Client: The target is the probable endoribonuclease HigB1 from Mycobacterium tuberculosis.

Target sequence: MPPPDPAAMGTWKFFRASVDGRPVFKKEFDKLPDQARAALIVLMQRYLVGDLAAGSIKPIRGDILELRWHEANNHFRVLFFRWGQHPVALTAFYKNQQKTPKTKIETALDRQKIWKRAFGDTPPI

Starting minibinder sequence: EESREEKLERGYEELKKAILEKIKEFEERRKAAGINDPDDKLSDEQFERVFRFAPKMMAEIIRAAA

The two are predicted to dock like this:
């Protein structure tokens, strides 16, 4: 794989409802176990350089993408969307097979709308 | 002889370990400062530093595997 083009790379953004808002994504991410947080950070960086294994990302609904990691039967997810060159991490959670993923998808869709209202439909020039 | 893909996999495992060690280091600093909130394990500054640290190592991994 060729080295990434620095001019084409974005950086991860993390959901909050406004410029001075609470760090909503960070607090959700902090709740995850240390191993899951480290693994997801590696996958998030691999996303930026275009070196993710098949199955690590799944389109969910609309523009929402799901970054996926598991250890044994413990499944961990980050929902995000592309905001120009920048992926914006909207929510992080432990997937319980008995919980409805619809609730998490709706949260991500709502947060995407909030983000665009607060920061614009596309990143500033 | 290790393939490029095998070098990358080994590098990503090393990156995960380094990130985990950094997370633990930062959490211990917060505990030493008297901050023990299970829903706020890293400061905002520490959180961003962990994400800034990872790209430096990622570039090294890609270069070393070339």
């Amino acid at each position: 794989m060729p080295p990434p083009d620095p001019a084409a790379m974005g950086t991860w953004k993390f959901f909050r409802a406004s410029v001075d808002g609470r760090p909503v994504f960070k607090k959700e991410f902090d709740k995850l176990p240390d191993q899951a947080r480290a693994a997801l950070i590696v996958l998030m960086q691999r996303y930026l350089v275009g070196d993710l294994a098949a199955g690590s990302i799944k389109p969910i609904r609309g523009d929402i993408l799901e970054l996926r990691w598991h250890e044994a039967n413990n499944h961990f997810r980050v929902l995000f969307f592309r905001w120009g060159q920048h992926p914006v991490a909207l929510t992080a959670f432990y997937k319980n097979q008995q919980k409805t993923p619809k609730t998490k998808i709706e949260t991500a869709l709502d947060r995407q709308k909030i983000w665009k209202r607060a920061f614009g439909d596309t990143p500033p020039i | 002889e290790e393939s490029r893909e095998e070098k990358l996999e080994r590098g990503y495992e090393e990156l995960k370990k380094a990130i985990l060690e950094k997370i633990k280091e930062f959490e211990e600093r917060r505990k030493a400062a008297g901050i023990n909130d299970p829903d706020d394990k890293l400061s905002d500054e520490q959180f961003e530093r962990v994400f800034r640290f990872a790209p430096k190592m990622m570039a090294e991994i890609i270069r070393a595997a070339a």

Consultant: All the structures and effects on binding discussed here are computed predictions, not laboratory measurements.

Client: In which direction does K16G+I23L shift the binder's affinity for the target?

Consultant: Slightly upward, by prediction. Both positions lie in the binder's first helix. K16 rests against target A38 and A39, whereas glycine only grazes target A38 and V42. L23 keeps the isoleucine's contact with target R37 and also reaches A38, while binder E9 gains a salt bridge to target R46. Leucine's shape may suit this patch better, but neither change is tested alone. This design becomes the incumbent, the one that further changes build on.

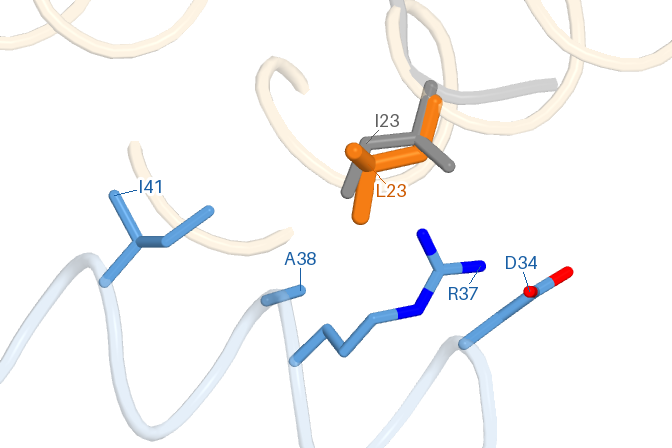
Binder change I23L, with the old side chain in gray, the new one in orange, and target D34, R37, A38 and I41 in blue. Each close-up shows one of several predicted models, with close polar atoms joined by dashes; only those that persist from model to model count as bonds in the text.

Client: Is L8N+F47D neutral as far as binding goes?

Consultant: No, it is predicted to be severely detrimental, so the incumbent stays. Binder F47, in the second helix, nestles among target F14, F25, K26 and F29, while L8, in the first, only brushes target D51. The altered binder cannot be placed reliably, so its contacts are unknown. Putting a charge into a largely aromatic patch is the likelier cause, though L8N may contribute.

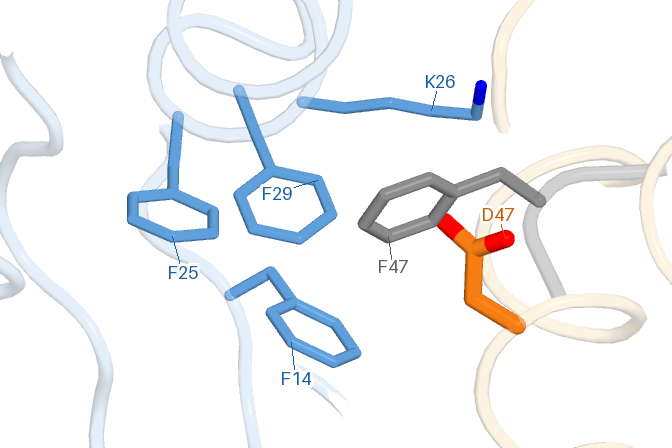
Binder change F47D with target F14, F25, K26 and F29.

Client: What happens to affinity when I19F+F47E+P55Y is introduced?

Consultant: Predicted affinity falls steeply, and the design is dropped. In the incumbent, I19 lies against target A38 and I41, F47 occupies the aromatic patch, and P55, in the second helix, meets target Q45. No dependable arrangement emerges afterward. An acid again replaces the ring at 47, but the bulkier residues at 19 and 55 could also interfere.

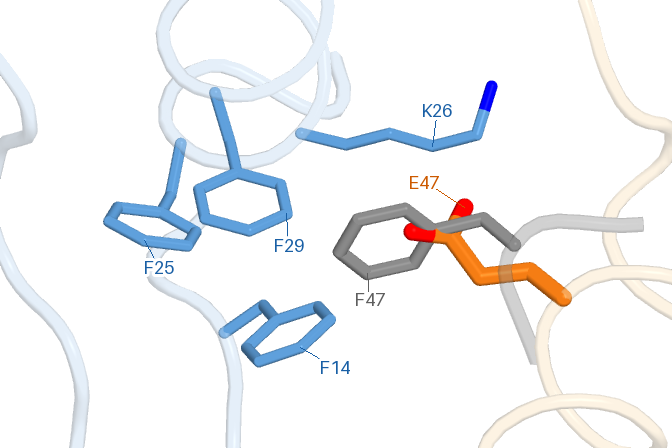
Binder change F47E with target F14, F25, K26 and F29.

Client: With I19V, is binding tightened or loosened?

Consultant: Tightened, by the look of the prediction. Valine is a carbon shorter than isoleucine yet still touches target A38 and I41, and nearby binder L15 now reaches target Q45. A smaller nonpolar side chain may let the first helix settle more snugly. Since the change comes alone, it earns the credit, and it joins the incumbent.

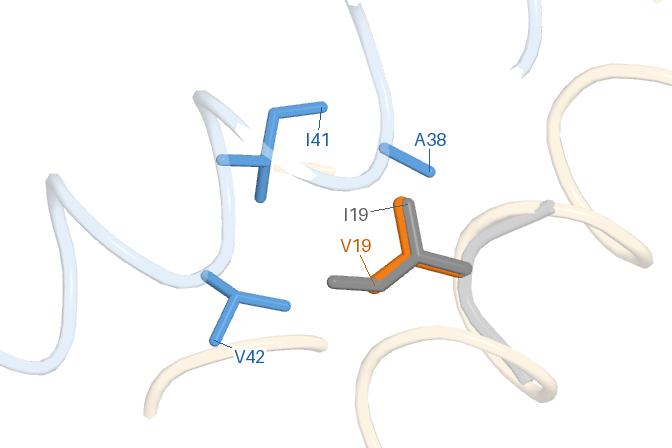
Binder change I19V with target A38, I41 and V42.

Client: Tell me plainly whether D39N+F51W helps or harms binding.

Consultant: It harms predicted binding badly and is not kept. Binder F51, in the second helix, sits against target F14, I41 and M44; tryptophan retains these and adds F29. In the binder's connecting loop, D39 leans on target K31, while asparagine only skims K27, D30 and K31. Binder L42 also loses its backbone hydrogen bond to target D30. The larger ring may disturb the fit, or the loop may miss its negative charge near the target's lysines.

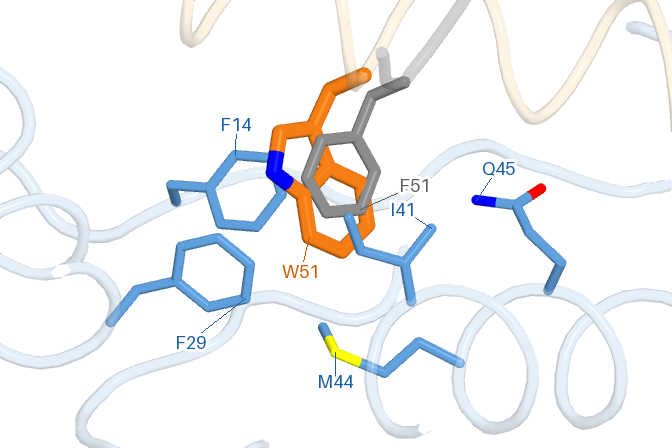
Binder change F51W with target F14, F29, I41, M44 and Q45.

Client: Would V19R+E48V be a gain or a loss for binding?

Consultant: A predicted loss, so the incumbent stands. Binder E48, in the second helix, has no lasting partner, and valine there reaches target F14. However, R19 keeps target I41 while giving up A38, and the binder shifts. The salt bridge from binder E9 to target R46 goes, as does the contact from binder L15 to target Q45. A long, charged side chain probably suits valine's small nonpolar site poorly, although the two changes are not separated.

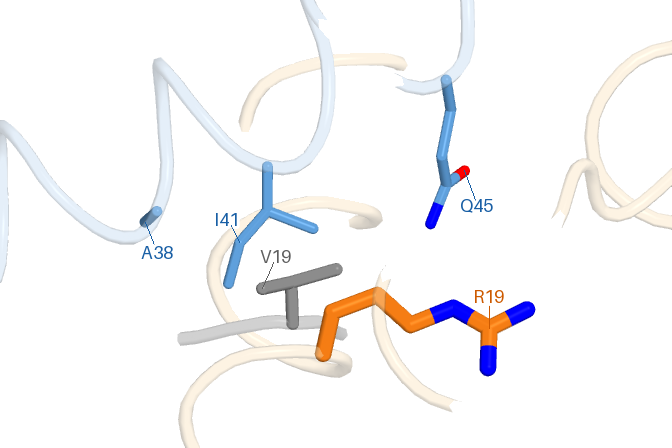
Binder change V19R with target A38, I41 and Q45.

Client: Which way does F51M+M57K+I62Q move affinity?

Consultant: Neither way; predicted affinity is about unchanged, and the incumbent remains. All three are in the second helix. M51 holds target F14 and I41 but lacks the ring's contact with M44. Binder position 57 has no regular partner before or after, and Q62 loses the isoleucine's faint touch on target V49. Some loop hydrogen bonds disappear while binder Y12 and F47 add packing, so small effects may cancel.

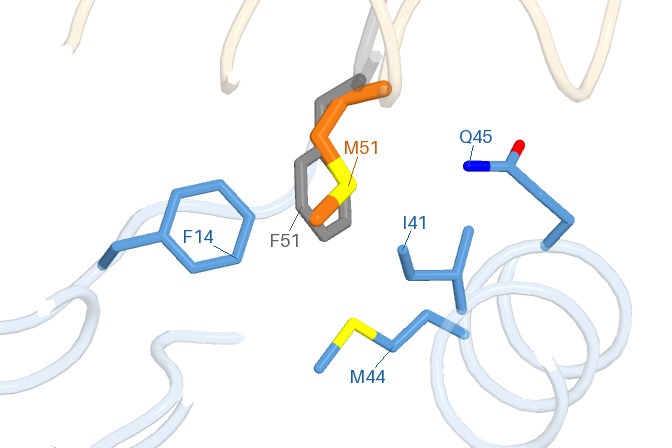
Binder change F51M with target F14, I41, M44 and Q45.

Client: Does K22L+F51M count as neutral for binding?

Consultant: Yes, neutral as modelled, and it is not adopted. Binder position 22, in the first helix, has no persistent contact with the target as either lysine or leucine. M51 again meets target F14 and I41 without M44, and binder I62 picks up target P3. Together with the previous design, this suggests that a flexible nonpolar chain can stand in for the ring at 51.

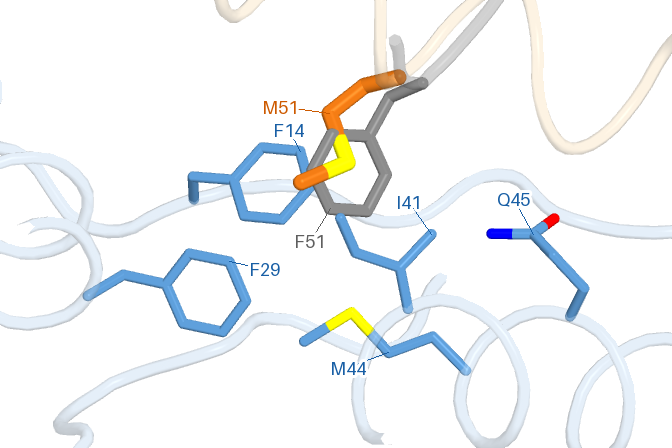
Binder change F51M with target F14, F29, I41, M44 and Q45.

Client: What becomes of affinity with Y12E+F51I+A54D?

Consultant: Computed affinity falls sharply, and the incumbent holds. Binder Y12, in the first helix, lies against target R46 and D51 and hydrogen-bonds to D51. Glutamate forms a salt bridge with R46 but abandons D51, and binder E9 loses its own bridge to R46. I51 keeps target F14 and I41, loses M44 and adds a backbone hydrogen bond to Q45. Nearby, D54 loses the alanine's contact with target Q45. The new polar contacts apparently fail to replace the lost packing, but no single change can be blamed.

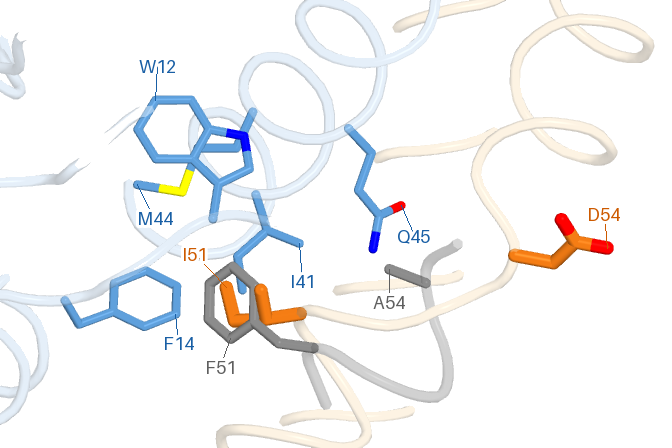
Binder changes F51I+A54D with target W12, F14, I41, M44 and Q45.

Client: Does E2L+D44I tighten or loosen binding?

Consultant: It loosens it greatly in the prediction, so neither change is kept. Binder E2, near the chain's start, has no stable target contact, and D44, early in the second helix, lightly touches target P23 and K26. With both replaced, the binder's placement becomes uncertain. Those sparse contacts do not explain so large a loss.

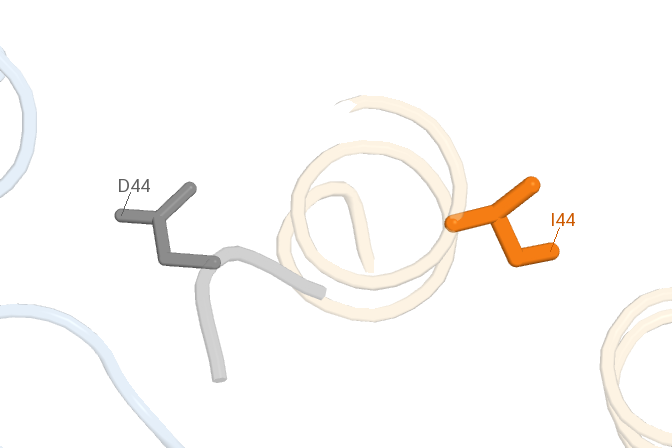
Binder change D44I, with the old binder laid onto the new pose and no target residue close enough to draw.

Client: Put plainly, does E25A help or harm?

Consultant: Neither, really, according to the prediction. Binder position 25, in the first helix, does not steadily engage the target with either side chain. Elsewhere, binder D44 gains a salt bridge to target K26, while binder E5 comes near the like charge of target D51. The incumbent is unchanged.

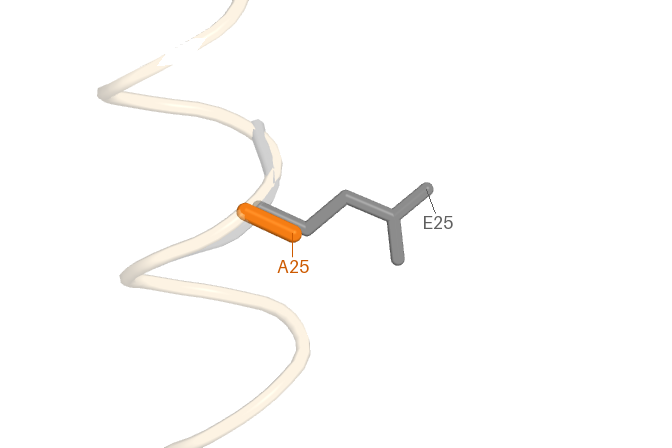
Binder change E25A, with no target residue near enough to draw.

Client: Is E5R+D44V+F51M a gain or a loss?

Consultant: A slight predicted gain. Binder E5, in the first helix, has no steady partner, whereas arginine forms a salt bridge with target D51, albeit near the positive R46. V44 sits against target P23 and K26, which aspartate only grazes, plausibly suiting the proline ring and the lysine's carbon chain. M51 keeps target F14 and I41 and loses M44. Since F51M appears in two neutral designs, the other changes are likelier contributors, but neither is isolated. All three enter the incumbent.

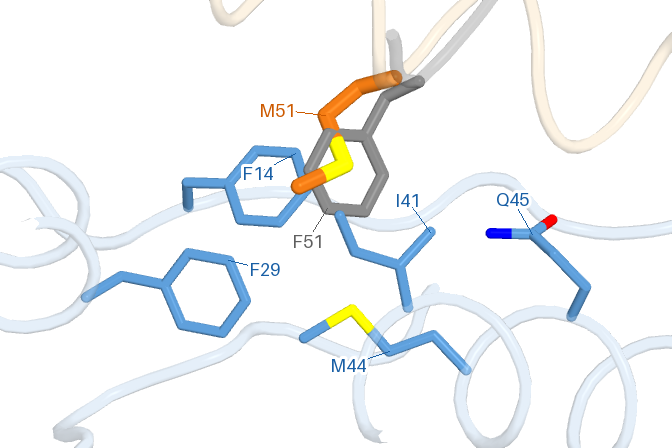
Binder change F51M with target F14, F29, I41, M44 and Q45.

Client: Predict the direction in which P38Y shifts affinity.

Consultant: Downward; affinity is expected to drop a long way, so proline stays. In the binder's loop, P38 just brushes target D30 and K31. Tyrosine lies against target K27 and D30, hydrogen-bonding to D30 and to the backbone of K26 and K27. But the binder moves: its L15 leaves target V42 and Q45, and its V19 leaves target A38. The new bonds seem to come at the expense of helix packing, and proline's rigidity may also matter.

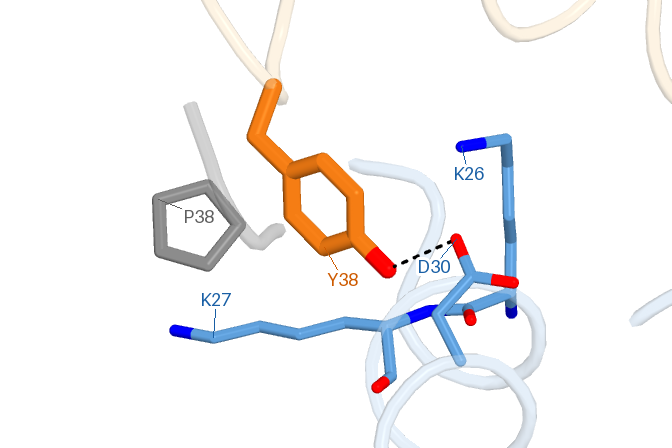
Binder change P38Y, with the old binder laid onto the new pose, beside target K26, K27 and D30.

Client: Is P55S a neutral change?

Consultant: Yes, it is computed to be neutral. Proline and serine both make only glancing contact with target Q45, and binder D39 gains a backbone hydrogen bond to target K27. This spot in the second helix does not appear to need proline's ring, but serine offers no clear advantage and is not carried forward.

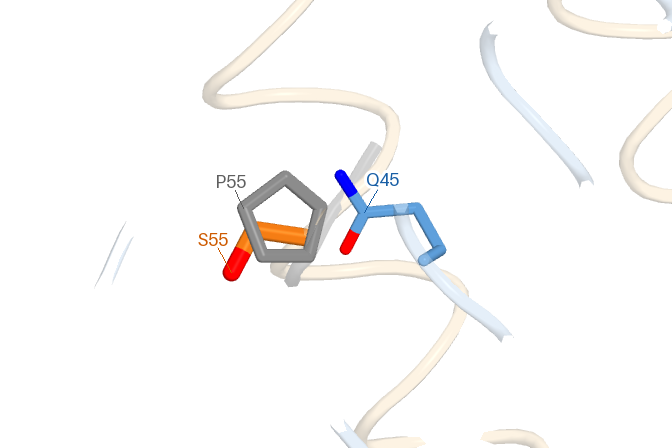
Binder change P55S with target Q45.

Client: What happens to affinity when V19Y goes in?

Consultant: Modelled affinity falls heavily, and valine is retained. Tyrosine touches target I41 and Q45 in place of A38 and I41, and the binder is displaced. Its L15 loses target V42, and its L23 loses target R37 and A38. New contacts, including a salt bridge from binder K24 to target D34, evidently do not compensate. Limited room at 19 would fit both valine's edge over isoleucine and the losses in designs carrying phenylalanine, arginine or tyrosine.

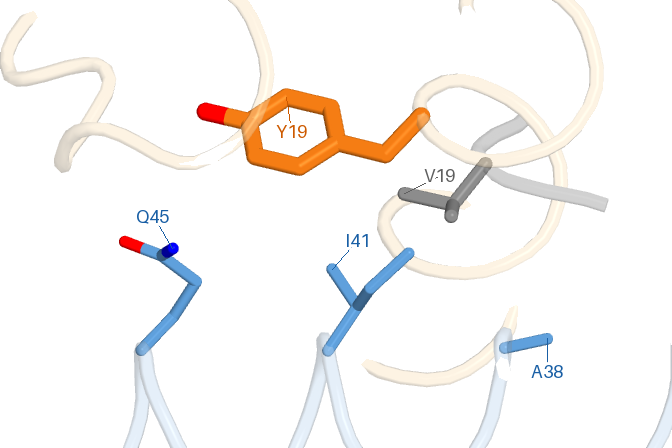
Binder change V19Y with target A38, I41 and Q45.

Client: With A54H, is binding tighter or looser?

Consultant: Much looser, going by the prediction, so the incumbent stays. Binder A54 tucks its methyl group against target Q45, and with histidine there, no trustworthy bound arrangement emerges. The ring may simply be too large for the gap, though there are no reliable new contacts to confirm that.

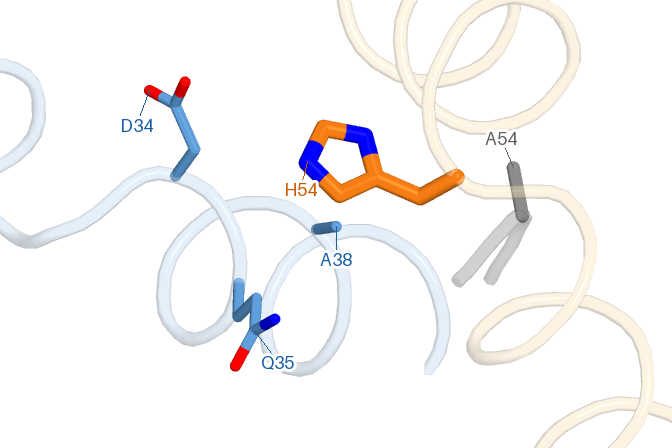
Binder change A54H, with the old binder laid onto the new pose, beside target D34, Q35 and A38.

Client: Tell me whether K41V+F47W helps or harms binding.

Consultant: It is predicted to do great harm, and it is set aside. In the loop, binder K41 rests on target D30 and hydrogen-bonds with D30 and the backbone of L32; valine keeps none of this. W47 retains target F14, K26 and F29, adding F25 and a hydrogen bond to D30. The binder shifts, and its L15, V19 and L23 lose target V42, A38 and R37, respectively. A released loop, an oversized ring or both could be responsible.

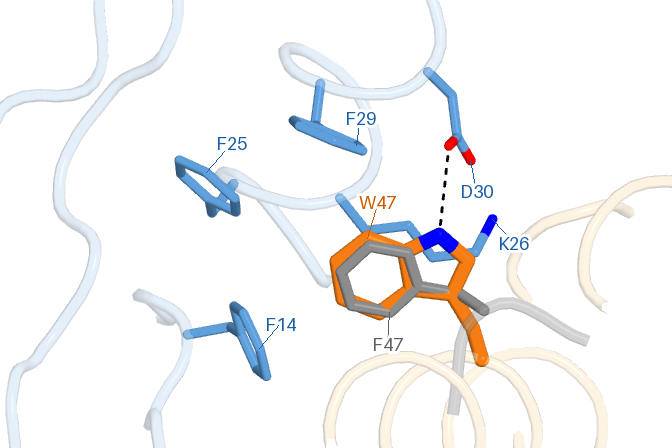
Binder change F47W with target F14, F25, K26, F29 and D30.

Client: Which design is best overall?

Consultant: The incumbent, carrying E5R+K16G+I19V+I23L+D44V+F51M. It is predicted to bind far better than the starting design, and its interface is modelled with confidence.

Final sequence: EESRREKLERGYEELGKAVLEKLKEFEERRKAAGINDPDDKLSVEQFERVMRFAPKMMAEIIRAAA

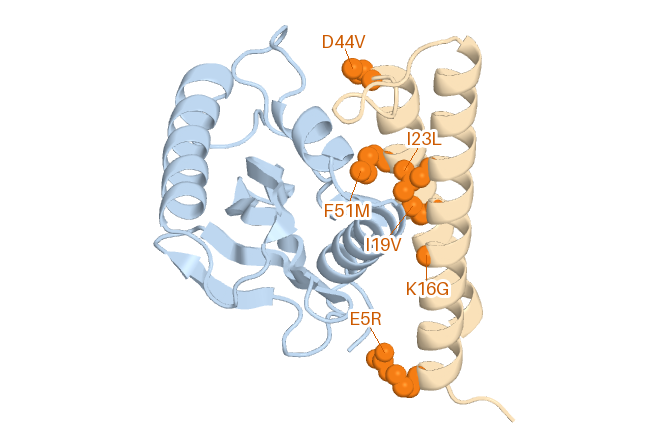
The whole final complex, with the target in pale blue, the binder in pale orange and the side chains that differ from the start as orange spheres.

Client: What does this target want from a binder?

Consultant: The predictions favor compact nonpolar side chains along the first helix: L15, V19, L20 and L23 cover the target surface around A38, I41 and V42, with valine at 19 the best-supported choice. Binder R5, E9 and Y12 supply complementary charges and a hydrogen-bonding ring for target R46 and D51.

In the loop, they favor keeping P38 and the backbone hydrogen bonds that binder K41 and L42 make around target K26 and D30. In the second helix, they favor phenylalanine at 47 against target F14 and F29, methionine or phenylalanine at 51 against target F14 and I41, and alanine at 54 beside target Q45. Valine is accommodated at 44, although the design with isoleucine there fares badly.

They disfavor bulk at 19 or 54 and tyrosine at 38. Acids at 47 and tryptophan at 47 or 51 also look risky, on evidence from combined changes only. Extra local contacts tend not to improve predicted binding when they come with a displaced first helix or a loosened loop.